Side-chain replacements in an antibody Fv directed at a Holliday junction resolvase

A tryptophan on the face of a helix is the most distinctive residue of the site considered here, on a Holliday junction resolvase from Bacillota. The binder is an antibody Fv. All structures and outcomes are computational, with each verdict resting on a predicted interface rather than an assay.

Target sequence, possibly a single domain: MVGDDALYRLVIPGRPVPAVRMTQRGKFVSSAAKRYLVYKNQVAWAAKQARIRPVEGPVEVEGVVYIHGLREGDADNYAKTILDGLNGVAWVDDRQVRRLIIEKRKVDTAAGERAEIIIRSYRG

Starting Fv: VH: QVQLVQSGAEVKKPGSSVKVSCKASGGTFSIYTISWVRQAPGQGLEYLGWIYPTSGNAKYNEKFKGRVTITADKSTSTAYMELSSLRSEDTAVYYCARLNFFDQGEEDKDYWGQGTMVTVSS VL: DVVMTQSPLSLPVTLGQPASISCRSSQSLLLEEGINLLYWFQQRPGQSPRRLIYKASDRDSGVPDRFSGSGSGTDFTLKISRVEAEDVGVYYCMQGKQTILTFGQGTKLEIK

Co-folded model of the target and the binder:
Amino acid sequence: MVGDDALYRLVIPGRPVPAVRMTQRGKFVSSAAKRYLVYKNQVAWAAKQARIRPVEGPVEVEGVVYIHGLREGDADNYAKTILDGLNGVAWVDDRQVRRLIIEKRKVDTAAGERAEIIIRSYRG
Amino acid sequence: QVQLVQSGAEVKKPGSSVKVSCKASGGTFSIYTISWVRQAPGQGLEYLGWIYPTSGNAKYNEKFKGRVTITADKSTSTAYMELSSLRSEDTAVYYCARLNFFDQGEEDKDYWGQGTMVTVSS
Amino acid sequence: DVVMTQSPLSLPVTLGQPASISCRSSQSLLLEEGINLLYWFQQRPGQSPRRLIYKASDRDSGVPDRFSGSGSGTDFTLKISRVEAEDVGVYYCMQGKQTILTFGQGTKLEIK
């Protein structure tokens, strides 16, 4: 599966950051909201470095997030941050994402924390 | 404790090339951008370009168009900067750096090599 | 290219007095709410550069709290509340928003 029909592959260094709920108080920028915004923009930046261009059709996204320690977020919230970062870079509209595969894995040290992302054309 | 250790000083003739190495230890090499910056004697910092070792993609300052090549070898955790067609104004200290633009996690610091003096003279 | 312009280029300061360095970019460095990709570096004589401030206002670990960064968009300031002898060196701002990074010209801080 890996490497046979992938359009793009990304590795995002550092601890993955799950999406957080933004409230009216979110305008005052909690530390969690700052970490989310920074990570989202890191994903976008990494995609641009990899010269990813918007895919014109339905896509499949596969992500593996590597987390060290006991504190971790929910898999879907990690997926949301990754999708938010790729929106407007790897595709123009999130509705193009027809299949999403997200996996959380543990790593032994903080240095191993990362997200590995594969983008494929979706052929339903 | 990430460390960037550069190759030693070089004396070169005009028209030749130089290749400076930057070996990273103490961290994950392939997932962080490695930048190259130079500083002529008594002058400010000048950016040459960068490489993202995961993809091998590099980006160069247009000022050096065609003269700079930046590469990375993930198996040895080493980045390289090669500058060709050397001129006397290329005399400078050349630094590699891991500049984290988005700072997250416990090791969110910049890391700089010790610098490599390249002297271009006849 | 994003042009970074520092002022002043030479800054003699009396020990214990405040210092202020201005940096202006030719384009906005604001990425999203509260995130400006503007960085401050210190280079002491004979040393490699060292980052002091990231994202315009966040201090690196180990940087004394007498250093502070402020500003947004195109206008940024580095302040030292009380200059100490160890603060001698050249200070650079740098933008990280465009793929080709650019530095200001540098501000040489000296004790008079």

Numbering is sequential along each chain, without an antibody scheme, and binder residues are labelled heavy or light. In the starting model, heavy CDR3 lies against the target helix carrying that tryptophan, Trp45. Light CDR1 meets the same helix around Lys40, heavy CDR2 covers its end near Gln49, and heavy CDR1 rests on a strand at Val11 and Pro13. Each mutant is made from, and compared with, the best design so far, termed the template.

1. Light p.Glu32Tyr + p.Thr99Glu replaces a CDR1 glutamate that touches target Leu37 and forms a salt bridge with Lys40, together with a CDR3 threonine lacking steady contacts. The predicted affinity is compromised, and the template stays. No reliable pose emerges. Loss of the charge pair is a plausible cause, but this mutant alone cannot separate the two replacements.

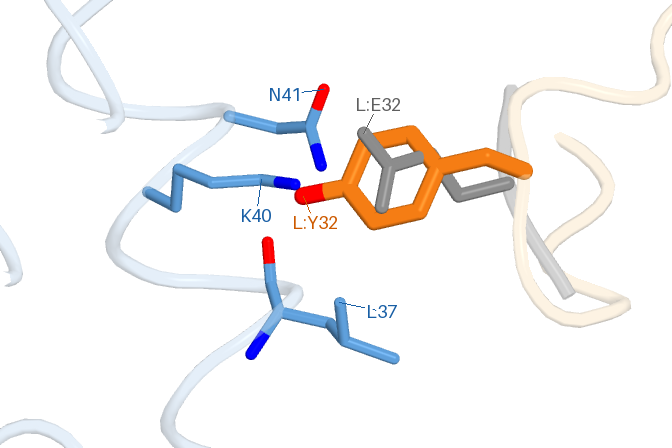
Light p.Glu32Tyr is overlaid on the earlier pose, with the old side chain gray, the new one orange, and target Leu37, Lys40 and Asn41 blue. Dashes in these pictures mark polar contacts in a single prediction; the discussion ignores those that don't recur across predictions.

2. Light p.Thr99Glu alone changes the threonine that has no steady partner. The mutant is expected to surpass the template in binding, and is carried forward. The glutamate makes no persistent contact in this model either, so the contacts leave the gain unexplained. The result does implicate the tyrosine in the previous loss.

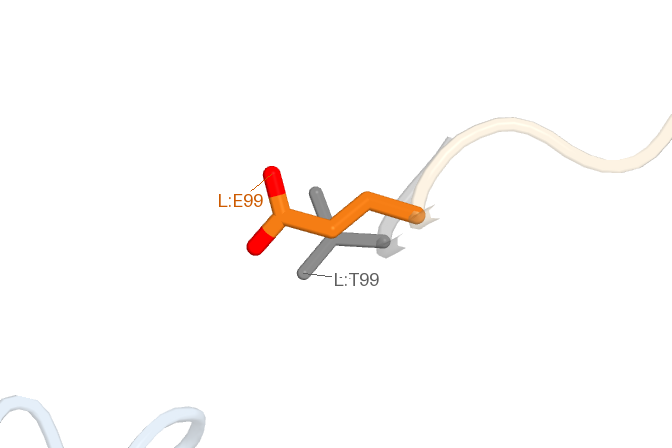
Light p.Thr99Glu is shown, with no target residue near enough to draw.

3. Heavy p.Asp103Pro + p.Lys109Phe changes two CDR3 residues, neither in steady contact with the target. The pair is predicted to make a tighter binder, and both enter the template. The proline only grazes target Val38, and the phenylalanine finds no lasting partner. Proline restricts the backbone and might steady the loop, but neither replacement can be credited separately.

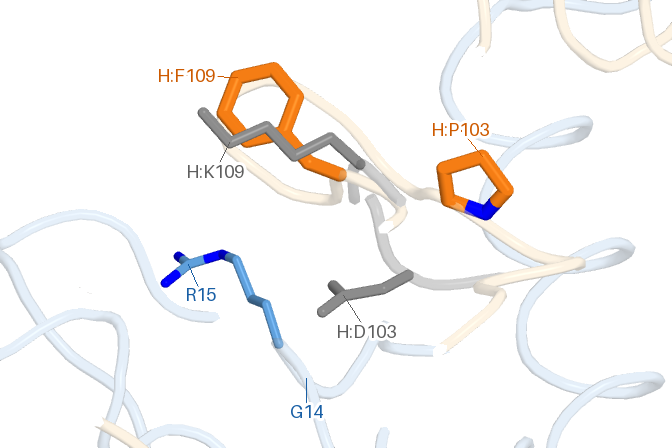
Heavy p.Asp103Pro + p.Lys109Phe is shown with target Gly14 and Arg15.

4. Heavy p.Phe102Leu + light p.Glu33Arg alters a CDR3 ring nestled among target Val38, Asn41, Gln42 and Trp45, and reverses the charge of a CDR1 residue that brushes target Val29. Predicted affinity is severely compromised, and neither is kept. The complex cannot be modelled with confidence. Leucine may fill the ring's space poorly, and arginine may be repelled by target Lys40, but their shares are unresolved.

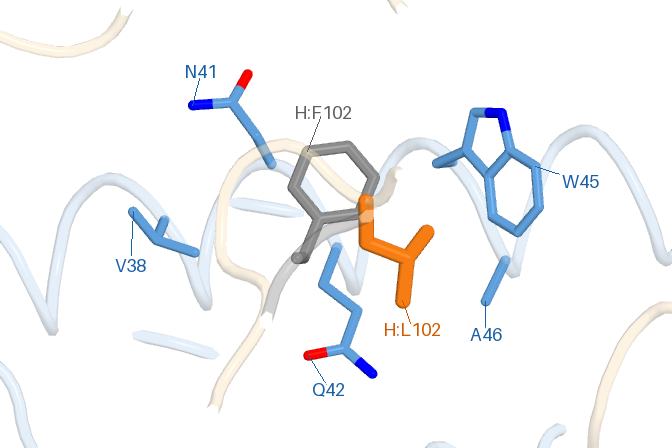
Heavy p.Phe102Leu is overlaid on the earlier pose with target Val38, Asn41, Gln42, Trp45 and Ala46.

5. Heavy p.Asn57Asp changes a CDR2 amide that hydrogen-bonds to the backbone of target Gln49 and lies against Arg51. The mutant is expected to fall short of the template and is set aside. Aspartate makes only glancing contact with target Ala50. Although similar in shape to asparagine, it cannot donate a hydrogen bond to a backbone carbonyl, which probably explains the loss.

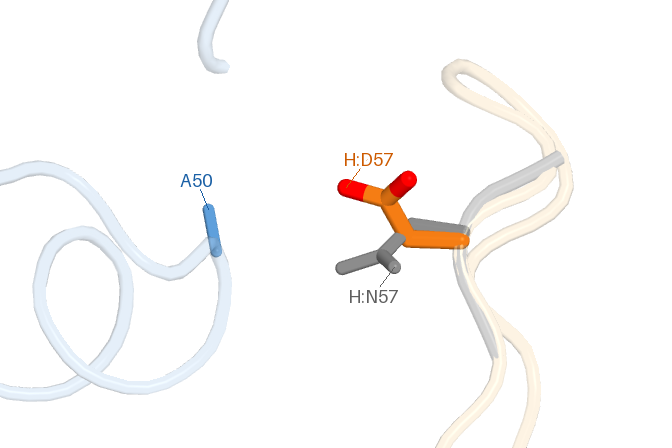
Heavy p.Asn57Asp is shown with target Ala50, the old binder overlaid on the new pose.

6. Light p.Leu31Val + p.Glu33Thr shortens two CDR1 side chains, the leucine resting on target Asn41 and the glutamate just reaching Val29. The prediction is a much looser binder, so the template stands. No dependable pose is obtained. Two short, β-branched residues might lose reach or distort the loop, although either could account for most of the effect.

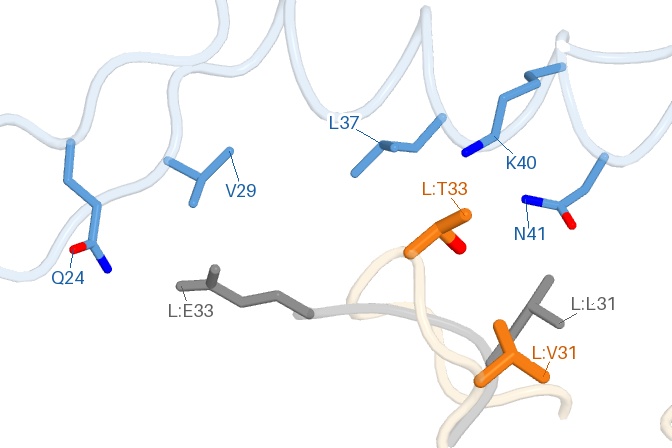
Light p.Leu31Val + p.Glu33Thr is overlaid on the earlier pose with target Gln24, Val29, Leu37, Lys40 and Asn41.

7. Heavy p.Thr33Phe replaces a CDR1 threonine hydrogen-bonded to target Gln49. Modelled affinity is reduced, and threonine is retained. The ring lies against target Trp45 and Gln49, but the hydrogen bond is gone. Elsewhere, light Glu32 cedes its bonds with target Lys40 and Asn41 to light Glu33, and light Ile35 trades target Leu37 for Asn41. The added bulk appears to disturb the fit along the helix.

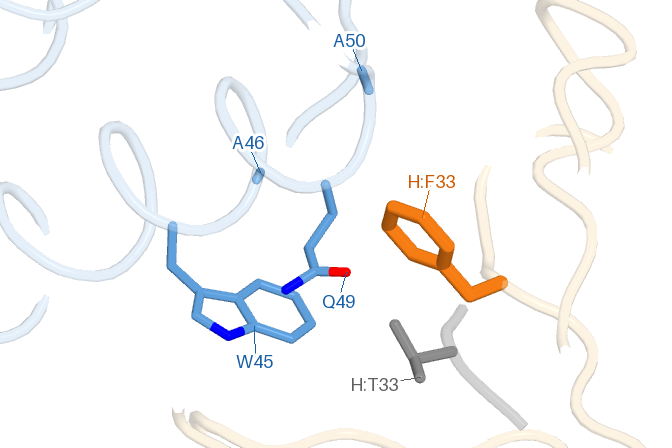
Heavy p.Thr33Phe is shown with target Trp45, Ala46, Gln49 and Ala50.

8. Heavy p.Ala58Thr enlarges a CDR2 residue that is only marginally in contact with target Arg51. This mutant is expected to bind better than the template and succeeds it. The threonine hydrogen-bonds to Arg51 through its backbone, as alanine does in the starting model. The side chain may therefore act indirectly, its β-branching favoring a conformation suited to that bond.

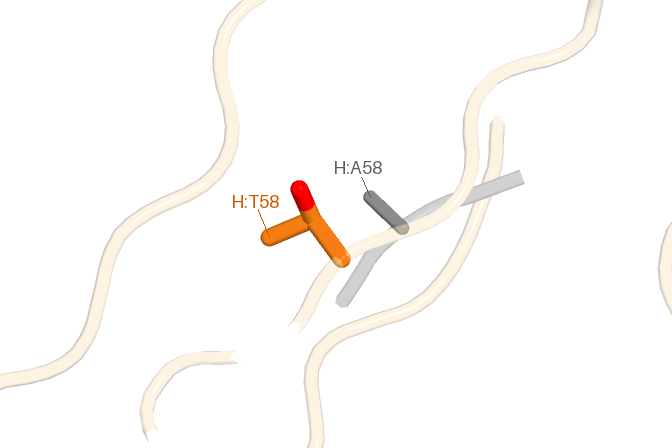
Heavy p.Ala58Thr is shown, with no target residue within drawing distance.

9. Light p.Glu32Ser removes the carboxylate that pairs with target Lys40 and hydrogen-bonds to Asn41. The Fv is predicted to bind more loosely, and the glutamate stays. Serine has no stable contact, while light Glu33 takes up target Lys40 and Leu37. A short, neutral side chain apparently cannot bridge the gap, and a salt bridge from the neighboring position seems an incomplete substitute.

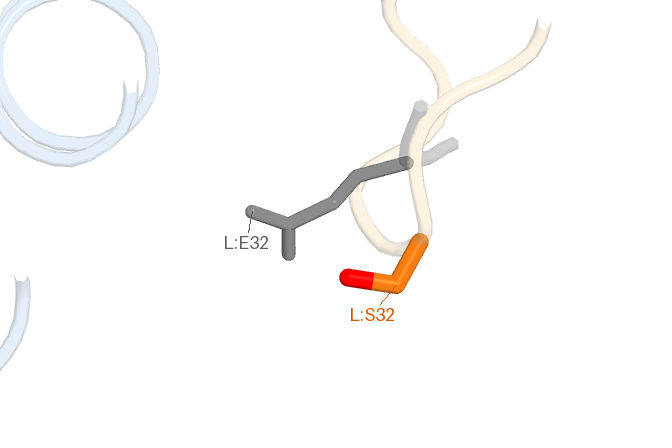
Light p.Glu32Ser is shown with the old binder overlaid on the new pose and no target residue close enough to draw.

10. Light p.Glu32Tyr + p.Gly34Glu replaces the same partner of target Lys40 and Asn41, along with a glycine lacking steady contacts. Computed affinity is compromised, and the template is unchanged. Tyrosine lies across target Leu37, Lys40 and Asn41, and the new glutamate meets Val29 and Leu37. Heavy Gln104 gains target Val17, light Ile35 exchanges target Leu37 for Lys34, and heavy Phe102 loses target Asn41. The new packing seemingly fails to repay the lost salt bridge, though removing the flexible glycine may also contribute.

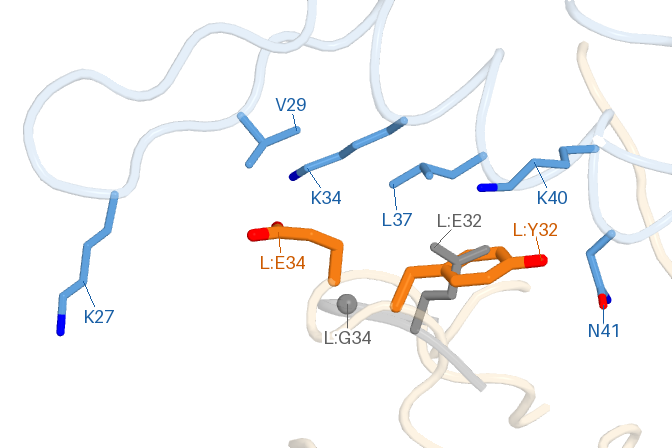
Light p.Glu32Tyr + p.Gly34Glu is shown with target Lys27, Val29, Lys34, Leu37, Lys40 and Asn41.

11. Heavy p.Phe102Met changes only the ring seated among target Val38, Asn41, Gln42 and Trp45. The mutant is expected to fall far short of the template and is dropped. It yields no trustworthy pose. Together with the leucine-containing mutant, this suggests that hydrophobicity is insufficient here and that the helix surface suits a flat, rigid aromatic group.

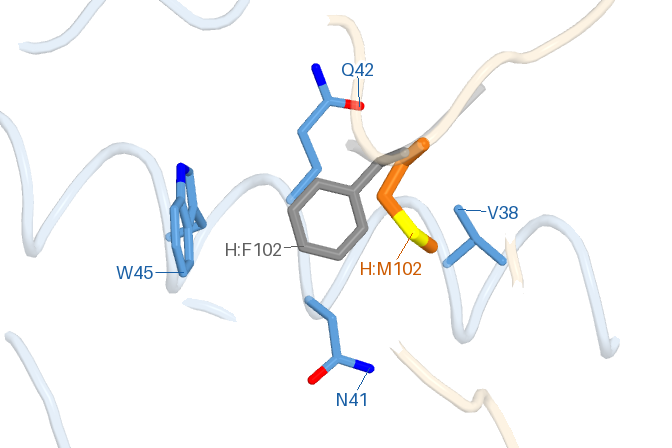
Heavy p.Phe102Met is overlaid on the earlier pose with target Val38, Asn41, Gln42 and Trp45.

12. Heavy p.Tyr52Gln + p.Phe101Leu replaces a CDR2 tyrosine hydrogen-bonded to the backbone of target Val11 and a CDR3 ring lying against Trp45. The pair is predicted to give a tighter binder, which becomes the template. Glutamine rests on target Gln49 and bonds to the Ala50 backbone, while leucine preserves the Trp45 contact. Heavy Ile31 gains packing with target Arg114, as does heavy Thr33 with Gln49. A closer fit at the helix end may be responsible, but neither replacement is tested alone.

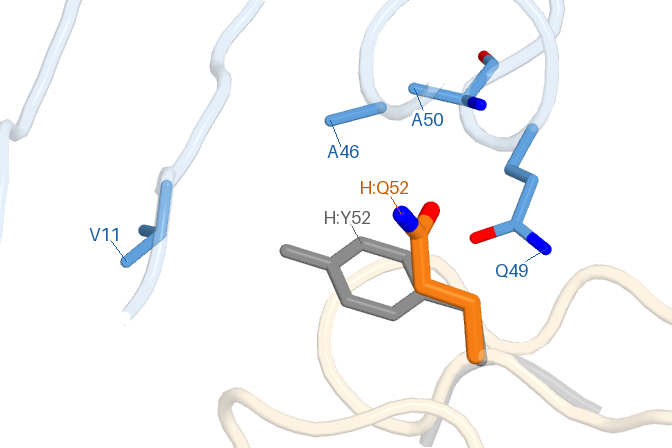
Heavy p.Tyr52Gln is shown with target Val11, Ala46, Gln49 and Ala50.

13. Heavy p.Gln52Ser shortens the glutamine that engages target Gln49 and the Ala50 backbone. Predicted affinity is greatly reduced, so glutamine remains. Serine holds no steady contact and the pose shifts, with heavy Thr33 losing its packing against target Gln49 and heavy Gln104 its packing against target Arg35. The position probably needs reach as well as polarity, which glutamine and tyrosine both offer.

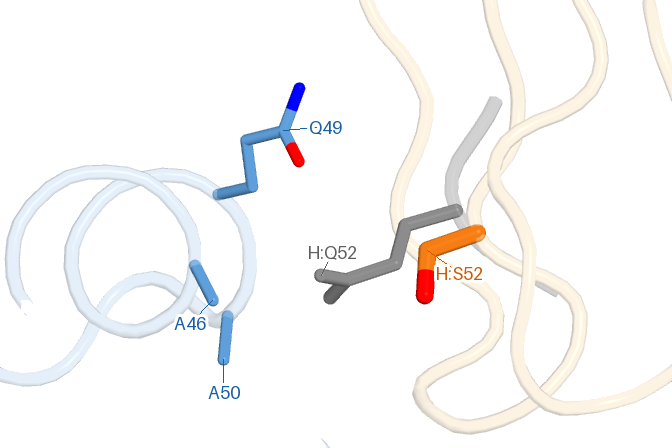
Heavy p.Gln52Ser is shown with target Ala46, Gln49 and Ala50.

14. Heavy p.Thr33Ser removes a methyl group from the residue that both leans on and hydrogen-bonds to target Gln49. The mutant is expected to roughly equal the template, which is retained. Serine preserves the hydrogen bond, while heavy Ile31 exchanges target Val11 for Gly112. Read alongside the phenylalanine mutant, this suggests that small size and a hydroxyl matter more than the methyl.

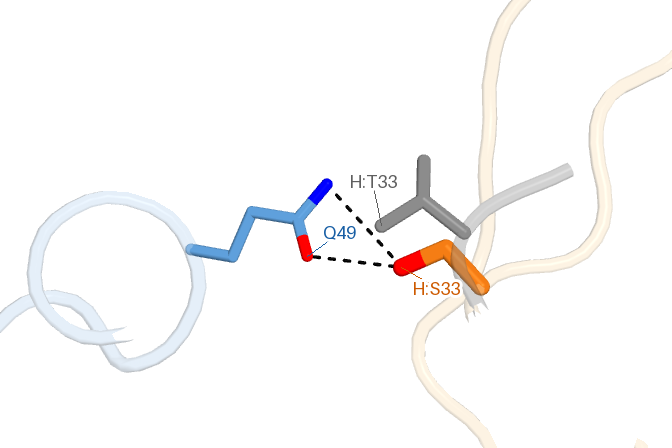
Heavy p.Thr33Ser is shown with target Gln49.

The best design of the series is mutant 12, predicted to bind far better than the start. It carries heavy p.Tyr52Gln + p.Ala58Thr + p.Phe101Leu + p.Asp103Pro + p.Lys109Phe and light p.Thr99Glu. Its interface is confidently modelled and includes a salt bridge between light Glu99 and target Arg51, a possible reason for the gain in mutant 2.

Final Fv: VH: QVQLVQSGAEVKKPGSSVKVSCKASGGTFSIYTISWVRQAPGQGLEYLGWIQPTSGNTKYNEKFKGRVTITADKSTSTAYMELSSLRSEDTAVYYCARLNLFPQGEEDFDYWGQGTMVTVSS VL: DVVMTQSPLSLPVTLGQPASISCRSSQSLLLEEGINLLYWFQQRPGQSPRRLIYKASDRDSGVPDRFSGSGSGTDFTLKISRVEAEDVGVYYCMQGKQEILTFGQGTKLEIK

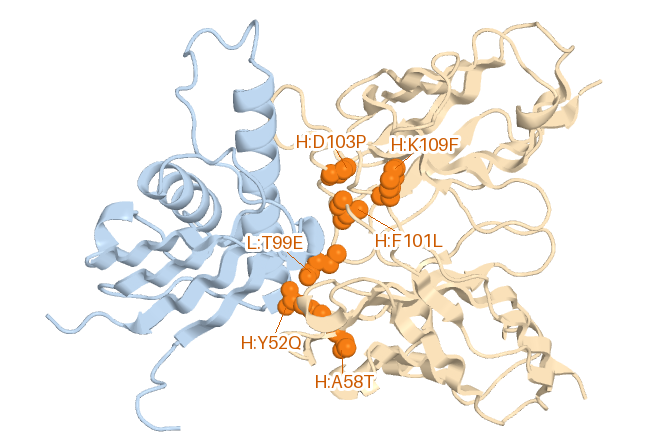
The whole final complex is shown with the target pale blue, the binder pale orange, and side chains that differ from the start as orange spheres.

Against this target, the predictions favor an aromatic center flanked by polar contacts. At the center, heavy Phe102 sits between target Val38 and Trp45, whereas heavy position 101 accommodates leucine. The helix end, from target Gln49 to Arg51, is best served by a long polar side chain at heavy 52, a neutral amide at heavy 57, threonine at heavy 58 and a small hydroxyl residue at heavy 33. Glutamates at light 32 and 99 complement target Lys40 and Arg51, and heavy Pro103 and Phe109 are favored as a pair. The predictions disfavor non-aromatic residues at heavy 102, serine at heavy 52, aspartate at heavy 57, bulk at heavy 33, loss of the acid at light 32, and shortening light 31 and 33 together.